Client: How does a nanobody grip a site where exposed aromatic and aliphatic side chains lie among acidic residues and polar strand backbone? That is the problem posed by endoribonuclease YbeY from a candidate division KSB1 bacterium.

The target is: MAGLLEKIWQAHGANAAEVEVQFVAEAMICSLHEQFLQDPSPTDIITFDLGVTPDHRRLALLCICPAVAARHARRFHTTLRREIHRLIVHGILHLLGYDDHDPGRRRRMRYRERAILKQLAV

The starting nanobody is: QVQLVESGGGLVQAGGSLRLSCAASGYNFDKAPGGWFRQAPGKEREGVAAMFSLIGVTLYADSVKGRFTISRDKGKNTVYLQMDSLKPEDTATYYCAAMRPFNLGSTKDHWGQGTQVTVSS

Computed backbone of the complex, before any changes:
């Protein structure tokens, strides 16, 4: 996992966040989902933004459910590894201020996400 | 209703130590993440430390790693911040926070009224 984060920062061009990634079981992610959003259905990632450090980096925790990610990988005809990489990159881009609320912003975010994932895929 | 009460702040000389406490009601630190934020005058709120005991996680800002330790008391629904080797730049109001997920549609955290930490040269 540390090697993956290092590669993401190389592809991004700077370390813009201090990120902890934790893999949790489906029962745990459903419990967290229900507790925080009153929705017991499975989700693949929950992100906690812990603020900005003095050097302007985000401090964050990404909780990822591999079981849900595996089902999504099968549905979308990709590997679990690629799906987990995508979730981490997606979560980090949201922390950095990217969003997908409108078509233009969504296009920018997808472009950046794809660029980072391309550099990681090898 | 979530209520968070911070205590333990004060004036301390550089190199000294303080231990902050946060007692909670309406929020269970055993099952949900808790954390410490700080804000100095004229500066943005910054995250200092967080813990999520249910999944075994502790996390620190780089500026405090090795000097600060977050912990909790299982029996008292209380989280602590042990601050050692304090520096003048640690001077701030420290807030305990009940944290909510960012990317699941919640942007509002609950935090207490804060406790002042002042570190003199």
């Amino acid at each position: 996992m540390a090697g993956l984060l290092e590669k993401i920062w190389q592809a991004h061009g700077a370390n813009a966040a201090e990120v902890e990634v934790q893999f949790v079981a489906e029962a745990m992610i459903c419990s967290l989902h229900e507790q925080f959003l009153q929705d017991p259905s499975p989700t693949d990632i929950i992100t906690f933004d812990l603020g900005v450090t003095p050097d302007h980096r985000r401090l964050a925790l990404l909780c990822i459910c591999p079981a849900v990610a595996a089902r999504h990988a099968r549905r979308f005809h990709t590997t679990l590894r690629r799906e987990i990489h995508r979730l981490i990159v997606h979560g980090i881009l949201h922390l950095l201020g990217y969003d997908d609320h409108d078509p233009g912003r969504r296009r920018r975010m997808r472009y950046r996400e794809r660029a980072i994932l391309k550099q990681l895929a090898v | 209703q979530v209520q968070l009460v911070e205590s333990g702040g004060g004036l301390v000389q550089a190199g000294g130590s303080l231990r902050l406490s946060c007692a909670a009601s309406g929020y269970n630190f055993d099952k949900a993440p808790g954390g410490w934020f700080r804000q100095a005058p004229g500066k943005e709120r910054e995250g200092v430390a967080a813990m999520f005991s249910l999944i075994g996680v502790t996390l620190y800002a780089d500026s405090v790693k090795g000097r600060f330790t977050i912990s909790r008391d299982k029996g008292k629904n209380t989280v602590y911040l042990q601050m050692d080797s304090l520096k003048p730049e640690d001077t701030a109001t420290y807030y305990c926070a009940a944290m909510r997920p960012f990317n699941l549609g919640s942007t509002k955290d609950h935090w207490g009224q804060g406790t002042q930490v002042t570190v003199s040269s």

Consultant: It has to cover greasy surface without leaving buried polar groups unpaired. All structures and binding changes here are computed, not measured. Numbering runs sequentially along each chain, not by an antibody scheme, and each step is compared with the incumbent, the best design so far.

Client: What does P33L, in the binder's CDR1, do?

Consultant: Predicted affinity is lower. The proline rests against target F36 and F48, while the leucine variant has no reliable pose, so contacts cannot explain the drop. The starting design stays.

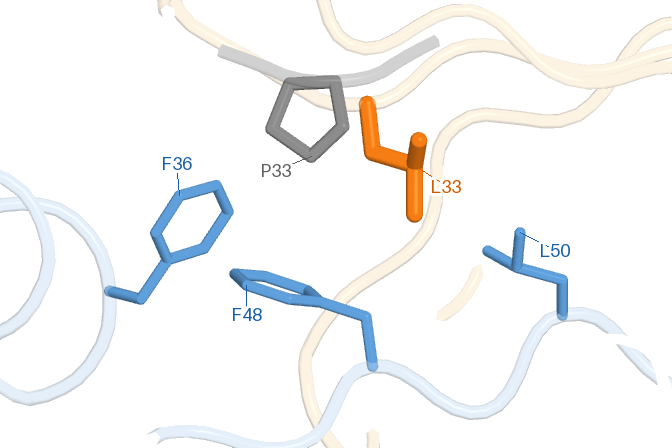
P33L near target F36, F48 and L50, with the old side chain gray, the new one orange and target residues blue. Only one of the repeated predictions is pictured each time, with dashes for its possible hydrogen bonds; the text counts only contacts that most of the models share.

Client: And F102T, in CDR3?

Consultant: Computed binding goes up sharply. Threonine gives up the ring's contact with target H94, keeps the D49 contact and backbone pairing with T47, and adds a hydrogen bond to T47's backbone. A small polar group probably suits this strand edge. Binder framework G47 also gains a backbone bond with target V52. F102T is carried forward.

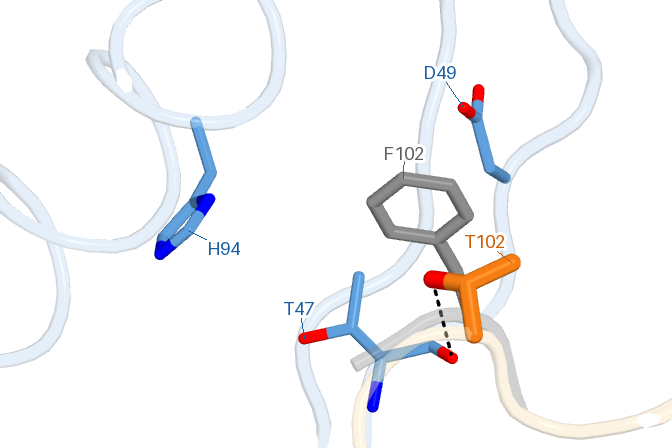
F102T with target T47, D49 and H94.

Client: How does P33L fare on this new background?

Consultant: It underperforms badly in silico and is dropped. Proline here touches target F48, and leucine reaches both F48 and L50. Binder V57 loses target L61, but the contacts do not clearly explain so large a fall.

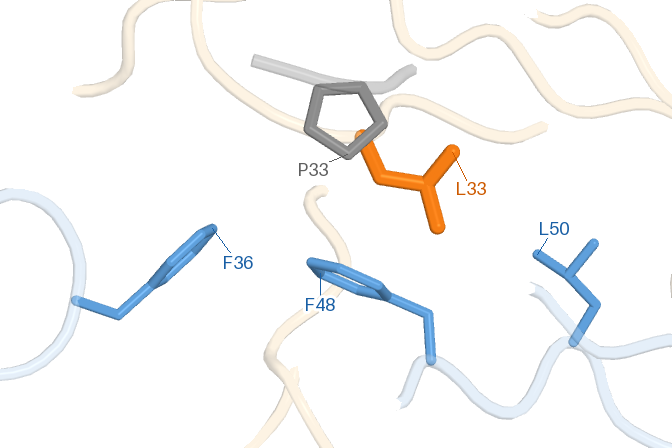
P33L with target F36, F48 and L50.

Client: What about N103R, in CDR3?

Consultant: The modelled interaction gets weaker. Asparagine hydrogen-bonds to the backbone of target I45 and T47, whereas arginine only lies against L37. Binder R100 and T102 each lose a hydrogen bond too, suggesting that the long side chain unsettles the loop.

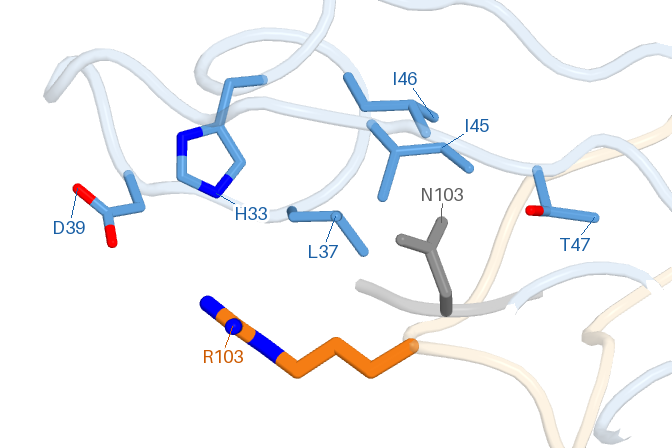
N103R with target L37, I45, I46 and T47.

Client: The next step pairs I55R in CDR2 with P101V in CDR3. What happens?

Consultant: Predicted affinity is much lower. Arginine keeps isoleucine's contact with target Q22, while valine holds F36 and F48 but trades I46 for L37. The whole pose shifts, and neither substitution can be blamed alone.

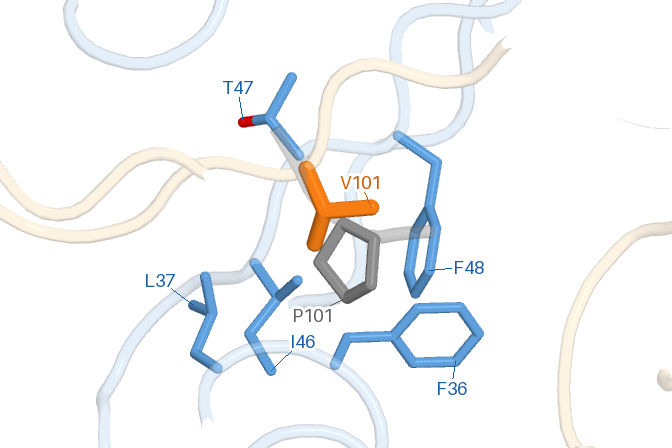
P101V with target F36, L37, I46 and F48.

Client: And P101I by itself?

Consultant: Computed binding goes down steeply. Proline nestles among target F36, I46 and F48, and the isoleucine variant cannot be placed with confidence. Hydrophobicity alone seems insufficient, perhaps because proline's ring also shapes the loop.

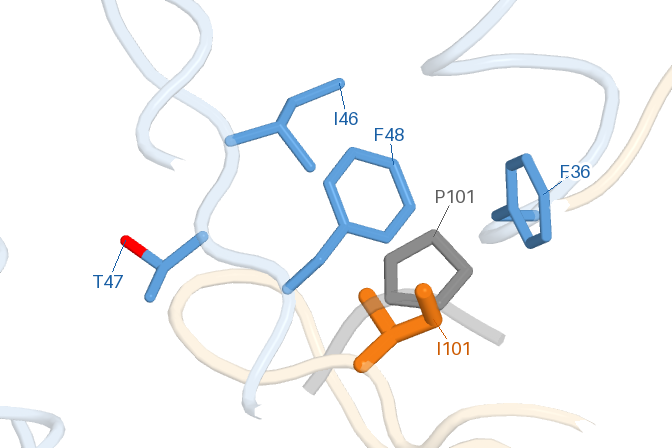
P101I with target F36, I46 and F48.

Client: What comes of F52V with L54I, both in CDR2?

Consultant: The pair underperforms in silico. Phenylalanine spans target L32, F48 and L61, but valine reaches only L61. Isoleucine keeps leucine's contact with target M28 and adds L32, which apparently does not compensate.

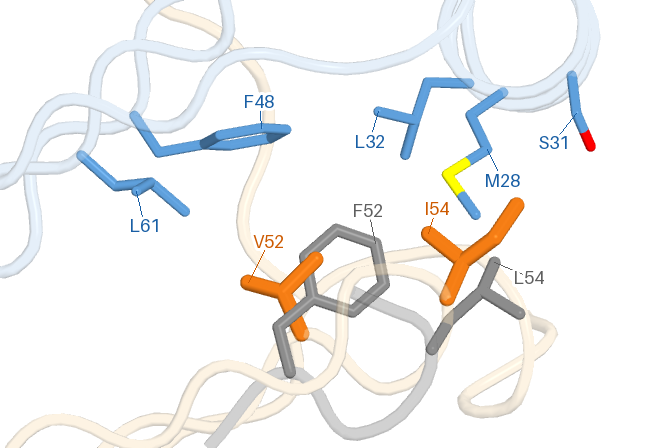
F52V and L54I with target M28, L32, F48 and L61.

Client: Back in CDR3, what about N103Y with L104G?

Consultant: Predicted affinity is lower. Tyrosine merely grazes target L37 and T47, without asparagine's hydrogen bonds, and glycine gives up leucine's packing against H33, L37 and I46. Either loss could be responsible.

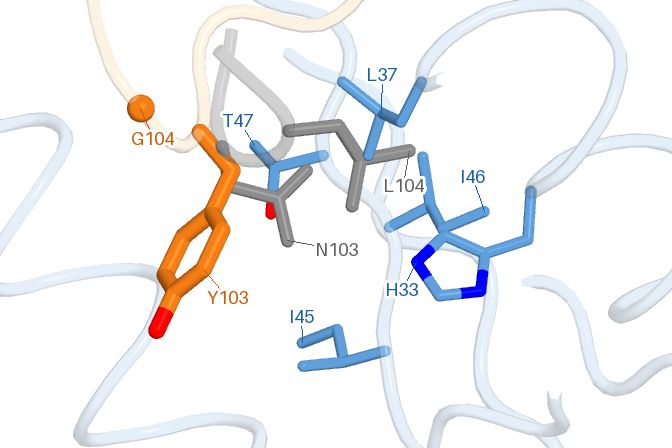
N103Y and L104G with target H33, L37, I45, I46 and T47.

Client: What does F52V do alone?

Consultant: The modelled interaction weakens. Valine again keeps target L61 and loses L32 and F48. This substitution is therefore harmful without L54I, probably because valine is too short to bridge the hydrophobic patch.

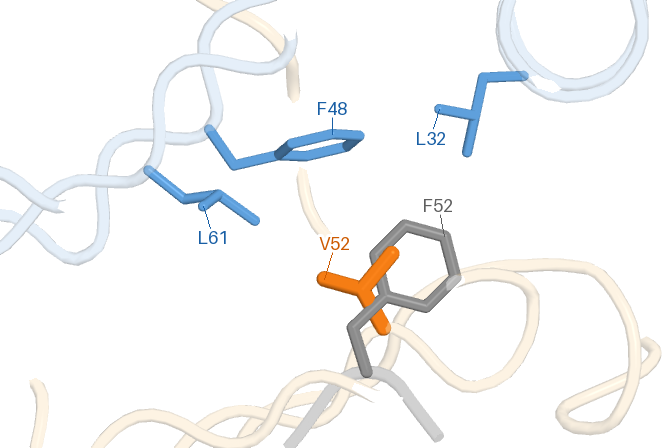
F52V with target L32, F48 and L61.

Client: And N103D?

Consultant: Computed binding goes down. Aspartate still hydrogen-bonds to target T47 and now touches H94, but the bond to I45's backbone disappears, as does a salt bridge between binder D62 and target R57. Arginine, tyrosine and aspartate all lose the I45 bond, which suggests that asparagine's short, neutral amide is the well-placed donor.

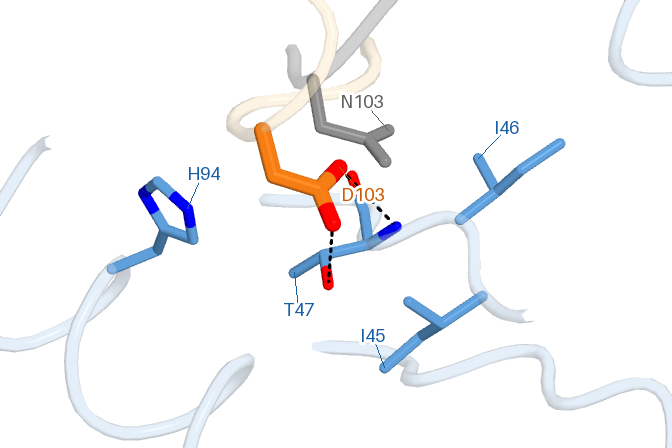
N103D with target I45, I46, T47 and H94.

Client: How about L59G in CDR2 together with L104Q in CDR3?

Consultant: That variant underperforms heavily in silico. In the incumbent, binder L59 lies against target E20 and L59, and binder L104 against target H33, L37 and I46. Removing two hydrophobic supports may be too costly, but there is no dependable new pose, and their effects cannot be separated.

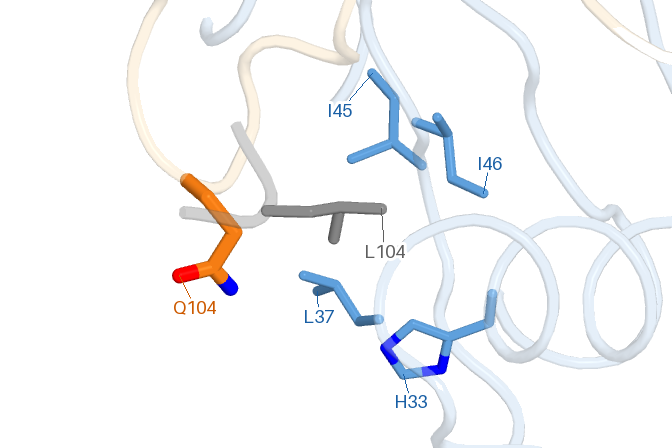
L104Q, with the variant laid onto the earlier design's pose, near target H33, L37, I45 and I46.

Client: What does P101A give?

Consultant: A far weaker modelled interaction. Proline's fit against target F36, I46 and F48 gives way to no trustworthy pose. Smaller and larger replacements both fare poorly, pointing to the ring's shape and rigidity. The incumbent still carries only F102T.

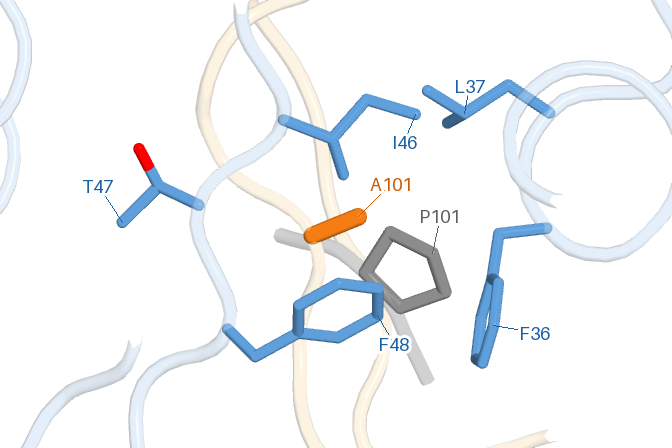
P101A with target F36, I46 and F48.

Client: This step combines P33L with R100Y in CDR3. What is the outcome?

Consultant: Predicted affinity is higher, and both substitutions are kept. Leucine adds target L50 to proline's F48 contact. Tyrosine replaces arginine's hydrogen bond to the backbone of target F36 with packing against that residue, which binder F52 now touches too. Fuller cover of the aromatic patch may be the reason. P33L alone was unfavorable twice, but R100Y is never tested alone, so tyrosine may either outweigh leucine or cooperate with it.

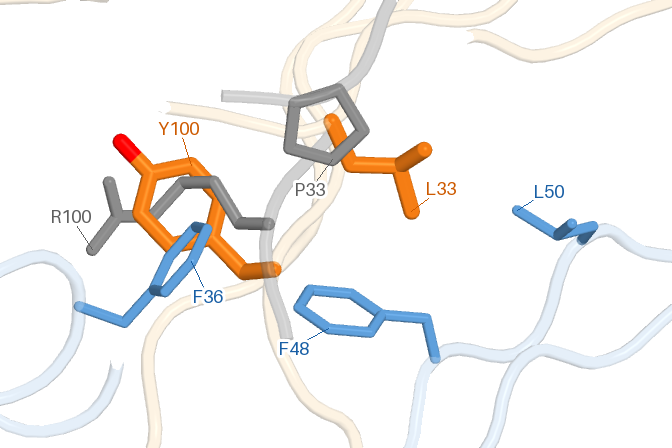
P33L and R100Y with target F36, F48 and L50.

Client: And T102M?

Consultant: Computed binding goes down, so threonine stays. Methionine keeps the backbone pairing with target T47 and reaches H94 and L95, but loses the extra hydrogen bond to T47's backbone. As with phenylalanine, broader packing seems worth less here than the hydroxyl.

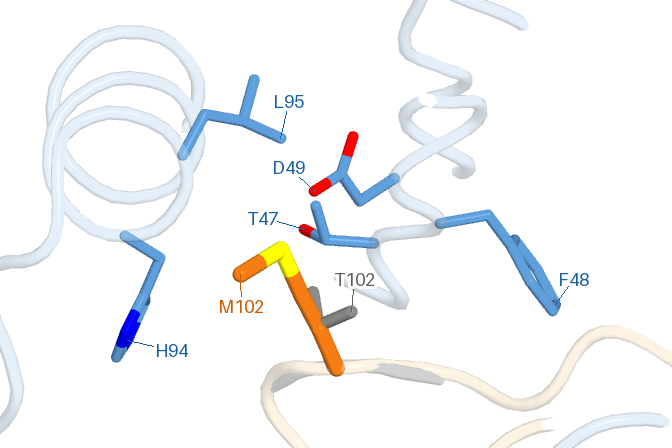
T102M with target T47, D49, H94 and L95.

Client: What about A32G, in CDR1?

Consultant: It outperforms the incumbent in silico and is kept. Alanine sits against target F36, whereas glycine hardly brushes it. The contacts do not explain the gain, though added backbone freedom might help the loop settle.

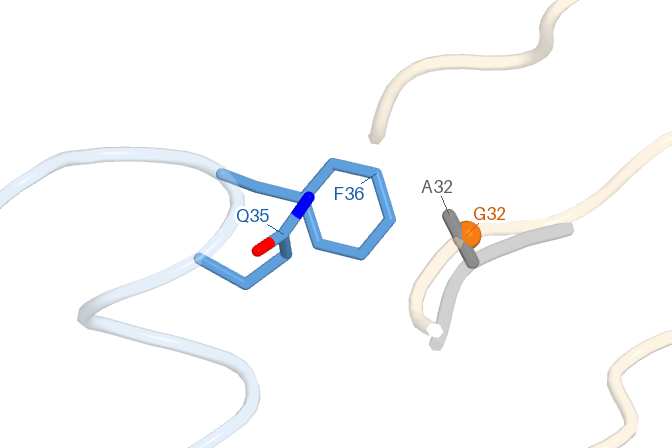
A32G with target Q35 and F36.

Client: Which design comes out best overall?

Consultant: The one carrying A32G, P33L, R100Y and F102T. Its predicted affinity is much higher than the starting design's, and its interface is modelled with confidence.

Its sequence is: QVQLVESGGGLVQAGGSLRLSCAASGYNFDKGLGGWFRQAPGKEREGVAAMFSLIGVTLYADSVKGRFTISRDKGKNTVYLQMDSLKPEDTATYYCAAMYPTNLGSTKDHWGQGTQVTVSS

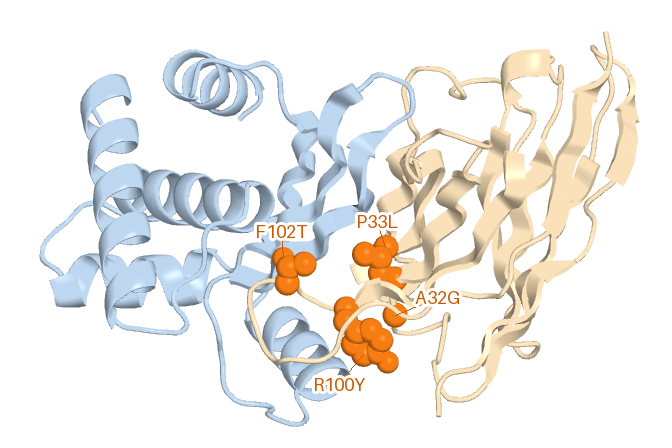
The whole final complex, with the target pale blue, the binder pale orange and side chains that differ from the start as orange spheres.

Client: So what does this target want from a binder?

Consultant: The predictions favor hydrophobic cover over target F36, F48 and their neighbors. That means a rigid proline at binder position 101 and a large aromatic at 52, with L33 favored only alongside Y100, and glycine at 32 in that setting. Binder F37, A50 and M99 surround target L50, though they are untested.

Along the target strand at I45 and T47, the predictions favor small, neutral hydrogen-bonding side chains: threonine at binder position 102 and asparagine at 103. The binder's leucines at 59 and 104 look worth keeping, although they change only in paired substitutions.

The changes to avoid are replacing P101, shrinking F52, putting a bulky hydrophobe at 102, and bringing charge to 103. Touching more of this target does not by itself raise predicted affinity.